Side-chain swaps in an antibody Fv against 7,8-dihydroneopterin aldolase

Target, 7,8-dihydroneopterin aldolase: MNDKIFLEGMRFYGYHGVLEAENEIGQIFLVDIYLTLDLKDAGESDSVFETVNYADVYEDVKEIMEGTPVNLLEHLAEHIAKRINSHYNRVMETRVRITKENPPIPGHYKGVGIEITRVNQS

Starting Fv: VH: EVQLQQSGAEIVRSGASVKLSCAASGFTSTNYQEHWVKQRPEQGLEWIGWIVFDADYAAYAPKFQGKATMTADTSSNTAYLQLSRLTSEDTAVYFCNGLELISVDEITRYWGQGTTLTVSS VL: DVLMTQTPLSLPVSLGDQASISCRSSQSHVSINGDYFLEWYLQKPGQSPKLLIYKVSNRHSGVPDRFSGSGSGTDFTLKISRVEAEDLGVYYCFQIKGKQATFGGGTKLEIK

Predicted starting complex, target first:
């Protein structure tokens, strides 16, 4: 299955990280999400009940990203993937990418981040 | 180098609203924070809150929730401070102030010249 | 709600004196790495505040070495080793802690 719903370039201000500058000053986190599911029935029926509402997915991601700070991007991504896979039975697989564009880390790069993929085993 | 240009002095009737502006240029970080600070005549500095340009996020001091609304226009790099239901307590100089974190060991601050707001009866 | 209490409110000095200004936070601040986002400002009449010290003890570029900051936890101090005429004005501490930030009430440094 290669059909996807995606939310790209979501930006949230958060205090996640292990550095005190990250915890006290904060930074923008960039989140990209790709949901693998079968879109054929929705495309044929024009029915909102045959798909996943990406506005609801956005609010799930926002709640986690703007919630209680955590240490690792890996933990954030895991929590997001589990939330989505649990809330939306139609989703077969959730891919989550989280990026710090301007972390307080010296270097010349566009950002640093992680990406995980989690199959829904419901 | 970051530069902040604030809007001109305002005289506004009690009970009305006003919108002050602060145009920023020269910052390079998407994490650049635009802070607002109030100073009543012959009194101290009060932190109102801060906003970023590239995210739907603002933080407010509790005293200013419901009084102040901060917005930003990313295309012009201009931050706005709207003050509602004006009273004589709102007569003050309002500063905008930029914060840029260069590294874990270095913070840079930039200040506007201030905008004088006078609330008349 | 974080309150920052500055003492004294007014500090009369003679030029050449040492001056000491205290700032106390109402909330206990536990720093894992010793990093406190505590700043000191000087404001002269009719001017915007100018940053003197950031992260407790780091002098901002161009600030004379007669200014020093120290402290941890809830208690922070700004010292001026030899007061000069250009040092007169109102000093403020400022703390950033997560979503919140707070100025102290100010300390006026003035000639006796």
């Amino acid at each position: 299955m290669n059909d996807k719903i995606f939310l790209e370039g979501m930006r949230f201000y958060g205090y996640h990280g292990v550095l005190e500058a990250e915890n006290e000053i904060g930074q923008i986190f960039l989140v990209d999400i790709y949901l693998t599911l079968d879109l054929k029935d929705a495309g044929e029926s024009d029915s909102v009940f045959e798909t996943v509402n990406y506005a609801d997915v956005y609010e799930d991601v926002k709640e986690i990203m703007e919630g209680t700070p955590v240490n690792l991007l890996e933990h954030l991504a895991e929590h997001i993937a589990k939330r989505i896979n649990s809330h939306y039975n139609r989703v077969m697989e959730t891919r989550v990418r989280i990026t710090k564009e301007n972390p307080p880390i010296p270097g010349h790069y566009k950002g640093v981040g992680i990406e995980i993929t989690r199959v829904n085993q419901s | 180098e970051v530069q902040l240009q604030q809007s001109g002095a305002e005289i506004v009737r009690s009970g009305a609203s006003v919108k002050l502006s602060c145009a920023a240029s020269g910052f390079t970080s998407t994490n650049y924070q635009e802070h607002w600070v109030k100073q009543r005549p012959e009194q101290g500095l009060e932190w109102i809150g801060w906003i970023v340009f590239d995210a739907d996020y603002a933080a407010y001091a509790p005293k200013f929730q419901g009084k102040a609304t901060m917005t930003a226009d990313t295309s012009s790099n201009t931050a706005y401070l709207q003050l509602s239901r004006l009273t004589s307590e709102d007569t003050a100089v309002y500063f905008c102030n930029g914060l840029e974190l260069i590294s874990v060991d270095e913070i840079t601050r930039y200040w506007g010249q201030g905008t004088t707001l006078t609330v008349s009866s | 709600d974080v309150l920052m209490t500055q003492t004294p409110l007014s500090l009369p000095v003679s030029l050449g004196d040492q001056a000491s200004i205290s700032c106390r936070s109402s909330q206990s601040h536990v720093s894992i790495n010793g990093d406190y986002f505590l700043e000191w400002y000087l404001q002269k009449p009719g001017q915007s505040p100018k940053l003197l010290i950031y992260k407790v003890s780091n002098r901002h570029s161009g600030v004379p070495d007669r200014f020093s900051g120290s402290g941890s936890g809830t208690d922070f101090t700004l010292k001026i080793s030899r007061v000069e005429a250009e040092d007169l004005g109102v000093y403020y501490c400022f703390q950033i802690k997560g979503k919140q930030a707070t100025f102290g009430g100010g300390t006026k440094l003035e000639i006796k």

The site comprised a helical stretch of the target (E20 to I25), strand residues R11, Y13, Q27 and I28, and loop residues including Y15, L19, N102 and P104. Initially the heavy chain covered the strands and the N102 loop, while the light chain lay mainly against the helix. All structures and outcomes came from computational prediction and may not reflect real binding. Numbering is sequential along each chain, not by an antibody scheme.

Trial 1. Light-chain H29R + D35R replaced a histidine that grazed target E24 and an aspartate that lay against target E20, hydrogen-bonding through its backbone. The change seemed to hurt predicted binding severely and was dropped. No reliable pose emerged, so contacts could not explain the loss.

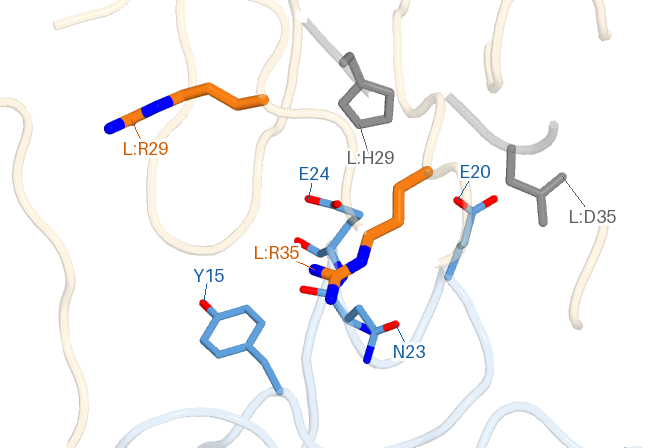
Light-chain H29R + D35R overlaid on the earlier pose near target E20 and E24, with old side chains gray, new ones orange and target residues blue. The close-ups each come from a single predicted structure, whose polar contacts are dashed; the description keeps to bonds found in a majority of the models.

Trial 2. Heavy-chain S29N + V104D altered a serine that brushed target N102 and a valine resting on target P104. Carrying both, the binder improved in predicted binding and became the best design so far. Heavy-chain N29 settled against target N102, while heavy-chain D104 met target L19 and hydrogen-bonded to the A21 and P104 backbones. Either swap may have anchored its loop better.

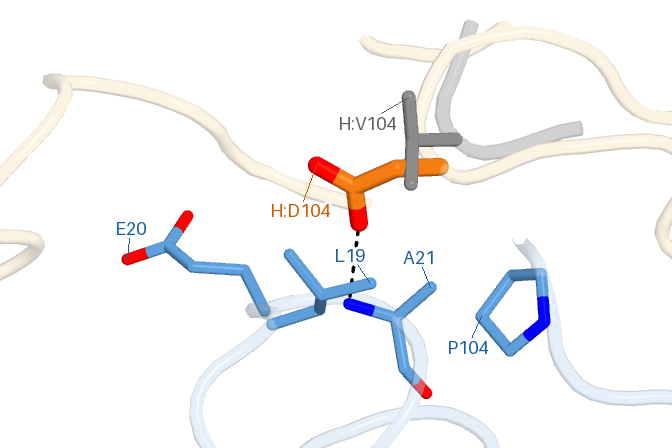
Heavy-chain V104D with target L19, E20, A21 and P104.

Trial 3. Heavy-chain Y57T + light-chain D35N replaced a ring lying on target Y13 and a negative charge beside target E20. The pair was a predicted setback and was dropped. The threonine still reached Y13, and the asparagine only grazed E20. Losing aromatic surface may have outweighed any relief of charge repulsion.

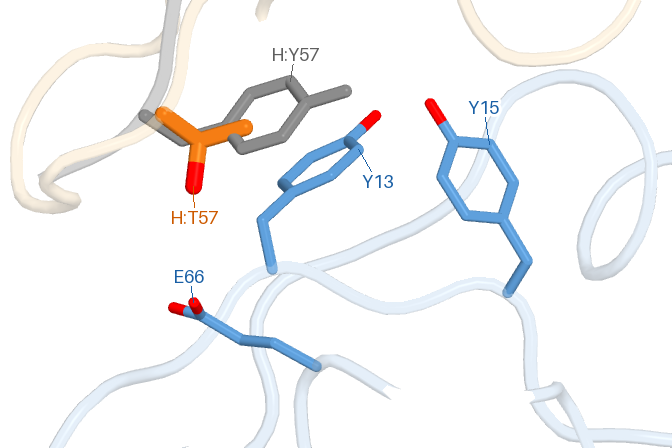
Heavy-chain Y57T with target Y13, Y15 and E66.

Trial 4. Light-chain D35N + G98R changed the same aspartate beside target E20 and a glycine whose backbone bonded to target E24. The change seemed to help predicted binding and was kept. The arginine retained a backbone bond to E24, lay against target Y15 and E24, and hydrogen-bonded to the target N23 backbone. Added contact, reduced repulsion at E20, or both could account for the gain.

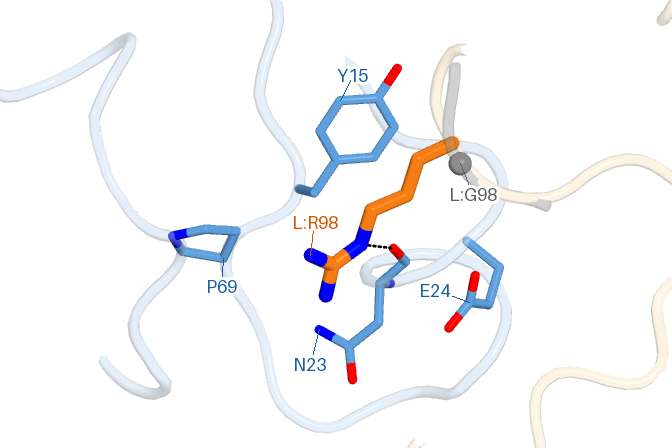
Light-chain G98R with target Y15, N23, E24 and P69.

Trial 5. Heavy-chain Q33L + light-chain N35Y replaced a glutamine hydrogen-bonded to target Y13 and the I25 backbone, and an asparagine grazing target E20. Relative to the best design so far, the binder was greatly impaired in predicted binding, and neither swap was kept. The tyrosine leaned on E20 and the leucine on Y13. Leucine cannot make side-chain hydrogen bonds, a likely contributor to the loss.

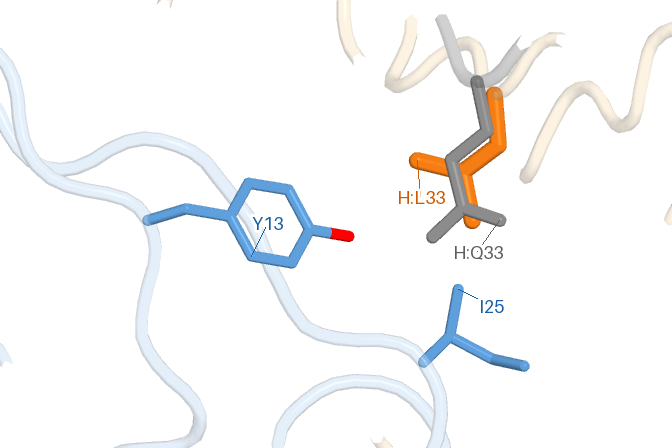
Heavy-chain Q33L with target Y13 and I25.

Trial 6. Heavy-chain Y57R + D104Y removed a ring contacting target Y13 and Y15 and an aspartate bonded to the target E20, A21 and P104 backbones. The pair was a large predicted setback and was discarded. The arginine held Y13 but not Y15, and the new tyrosine touched target L19 and P104 without those bonds. Backbone amides at the start of a helix suit a carboxylate, which tyrosine probably could not replace.

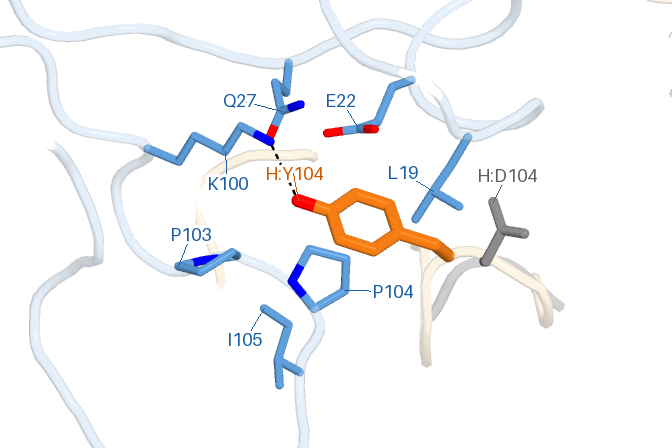
Heavy-chain D104Y with nearby target residues, including L19 and P104.

Trial 7. Heavy-chain W50Y + light-chain N33L + N35F + F37V changed a tryptophan on target Y13, two asparagines skimming target E20, and a phenylalanine spanning target E20, A21, E24 and I25. The set seemed to hurt modelled binding and was dropped. The tyrosine bonded to target Y15, the leucine found no lasting contact, the new phenylalanine met E20, and the valine reached only I25. Reduced coverage of the helix and Y13 was a plausible cause.

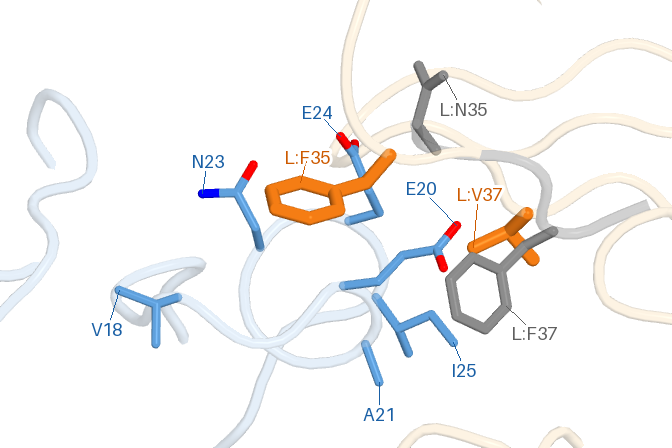
Light-chain F37V + N35F with target residues including E20, A21, E24 and I25.

Trial 8. Heavy-chain D104E + light-chain N35S lengthened the aspartate bonded to the target E20, A21 and P104 backbones and shortened the asparagine near E20. With both, the binder was essentially unchanged in predicted binding, and the best design so far stood. The glutamate kept the E20 and A21 bonds, though not the P104 bond, and the serine remained peripheral. Either carboxylate apparently suited this end of the helix.

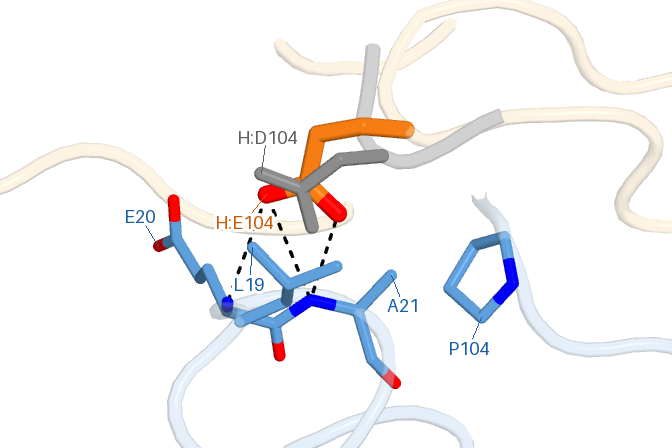
Heavy-chain D104E with target L19, E20, A21 and P104.

Trial 9. Heavy-chain T28N + D104H replaced a threonine brushing target N102 and the same helix-bound aspartate. Together they were a setback for computed binding and were not kept. Neither new residue held a stable contact. The missing carboxylate bonds probably mattered more than the marginal threonine, although the swaps were not separated.

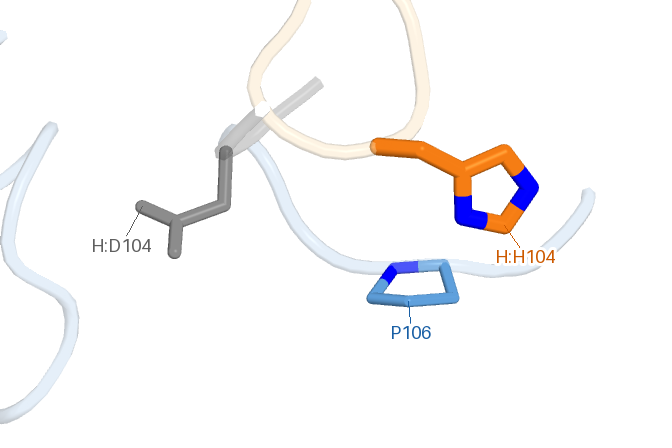
Heavy-chain D104H with target P106, the old binder overlaid on the new pose.

Trial 10. Light-chain N33K + N35H exchanged two asparagines that only skimmed target E20. The change seemed to do little to predicted binding and was not adopted. Both new residues stayed just as marginal, suggesting that the lysine's positive charge gained little without close pairing to E20.

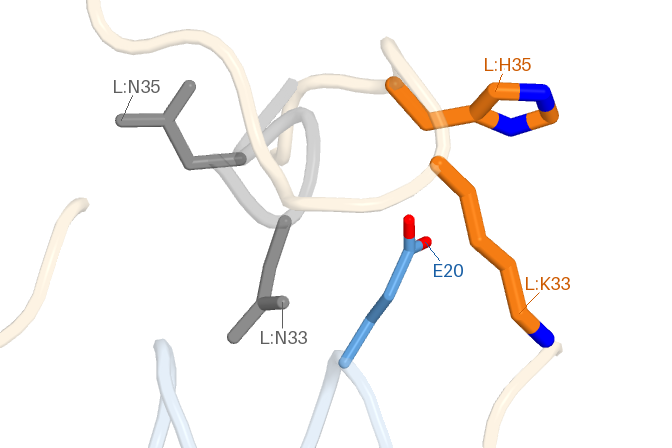
Light-chain N33K + N35H with target E20, the old binder overlaid on the new pose.

Trial 11. Heavy-chain E34I + L101V + S103T came with light-chain I32K. The leucine had touched target A21, I25 and P104, and the serine target P106, while the other two lacked stable contacts. Carrying all four, the binder improved in predicted binding and became the best design so far. The lysine hydrogen-bonded to target N23, N71 and the G17 backbone. The valine kept I25 and P104, the threonine kept P106, and heavy-chain I34 stayed off the target. The new bonds offered one explanation, but no swap was isolated.

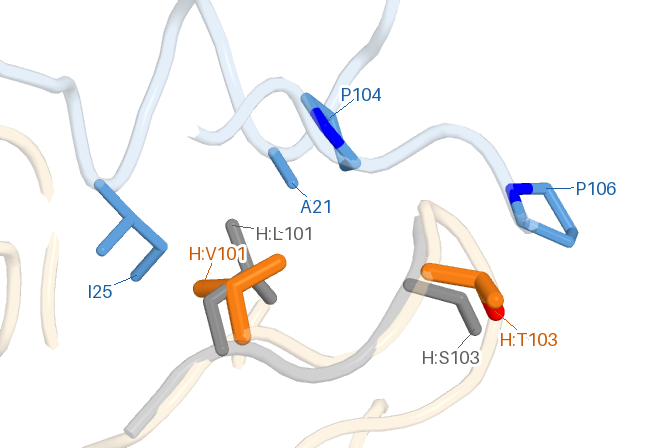
Heavy-chain L101V + S103T with target A21, I25, P104 and P106.

Trial 12. Heavy-chain D54A + light-chain A101Q changed an aspartate salt-bridged to target R11 and an alanine with no lasting target contact. The pair was a predicted setback and was dropped. Heavy-chain A54 still touched R11 and bonded through its backbone, while the glutamine remained unengaged. Loss of the charge pair was the likeliest cause.

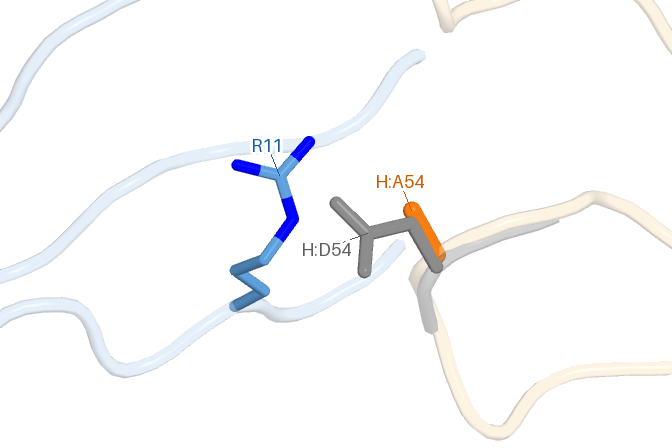
Heavy-chain D54A with target R11.

Trial 13. Heavy-chain N29D + W50R + D104N + light-chain N33Y altered residues contacting target N102, Y13, the helix start and E20, respectively. The set seemed to hurt predicted binding badly and was discarded. Heavy-chain D29 only brushed N102, and the arginine left Y13 for target Y15. Heavy-chain N104 kept the backbone bonds, and the tyrosine reached target V18, N23 and N71. Looser contact at N102 and Y13, or the lost carboxylate, may have outweighed these additions.

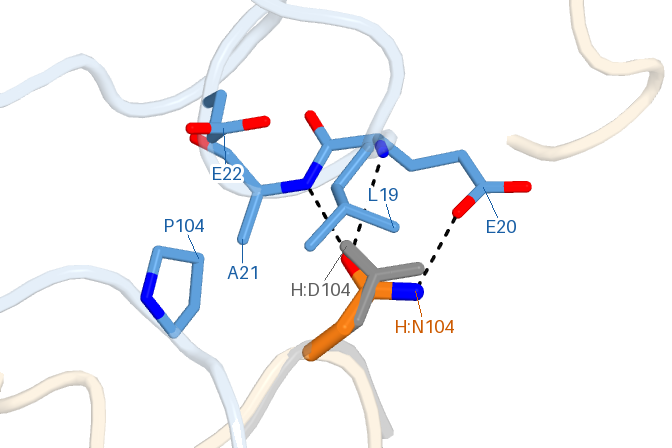
Heavy-chain D104N with target L19, E20, A21, E22 and P104.

Trial 14. Heavy-chain D54E + light-chain K32S replaced the aspartate paired with target R11 and the lysine bonded to target G17, N23 and N71. The binder was about unchanged in predicted binding, and the best design so far stood. The glutamate preserved the salt bridge, whereas the serine made no stable contact. The lysine's bonds therefore looked dispensable, unless the glutamate compensated.

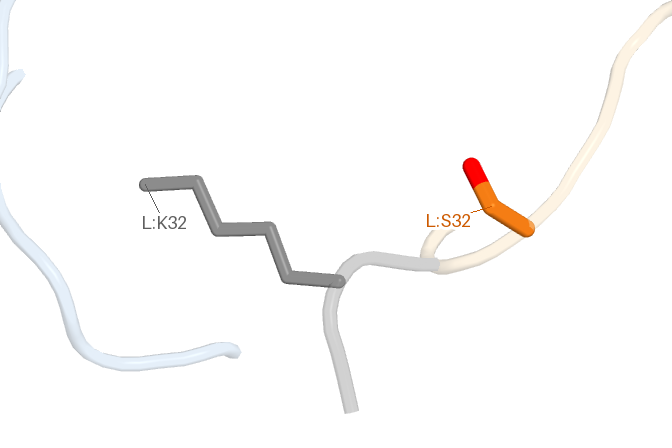
Light-chain K32S, the old binder overlaid on the new pose, with no target residue near enough to draw.

Trial 15. Heavy-chain Q33I + Y57R removed the glutamine bonded to target Y13 and I25 and the ring against target Y13 and Y15. The pair was a large predicted setback and was dropped. The isoleucine scarcely reached Y13 and I25, and the arginine bonded to the Y13 backbone but lost Y15. As in trials 5 and 6, lost hydrogen bonds and aromatic contact were plausible causes.

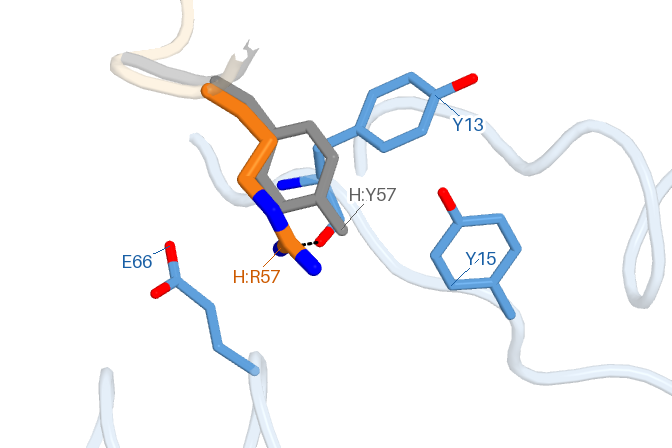
Heavy-chain Y57R with target Y13, Y15 and E66.

The best design overall came from trial 11 and was predicted to bind far better than the start, with a confidently modelled interface. It carried heavy-chain S29N + E34I + L101V + S103T + V104D and light-chain I32K + D35N + G98R.

Final Fv: VH: EVQLQQSGAEIVRSGASVKLSCAASGFTNTNYQIHWVKQRPEQGLEWIGWIVFDADYAAYAPKFQGKATMTADTSSNTAYLQLSRLTSEDTAVYFCNGLEVITDDEITRYWGQGTTLTVSS VL: DVLMTQTPLSLPVSLGDQASISCRSSQSHVSKNGNYFLEWYLQKPGQSPKLLIYKVSNRHSGVPDRFSGSGSGTDFTLKISRVEAEDLGVYYCFQIKRKQATFGGGTKLEIK

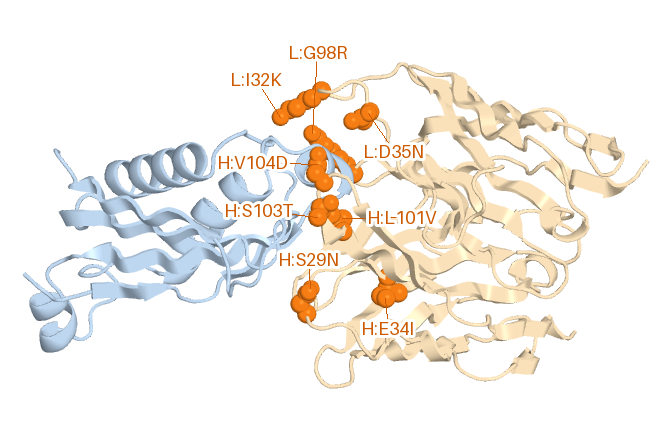
The final complex, with the target pale blue, the binder pale orange and side chains differing from the start as orange spheres.

Because swaps always came in groups, the preferences at individual positions remained inferences. On the heavy chain, the predictions favored an acidic residue at 104 against the target E20 and A21 backbones, and another at 54 opposite target R11. They also favored hydrogen-bonding glutamine at 33 and the aromatics W50 and Y57 around target Y13. On the light chain, they favored the broad F37 ring over the helix and arginine at 98 beside target Y15 and E24. Modest, uncharged polar residues suited light-chain 35, while light-chain 32 and 33 tolerated some polar exchanges.

Predicted binding fell in designs with aliphatic residues at heavy-chain 33, non-aromatic residues at heavy-chain 57, or the negative charge removed from heavy-chain 54 or 104. It also fell in designs with a smaller residue at light-chain 37, or with arginine, tyrosine or phenylalanine at light-chain 35.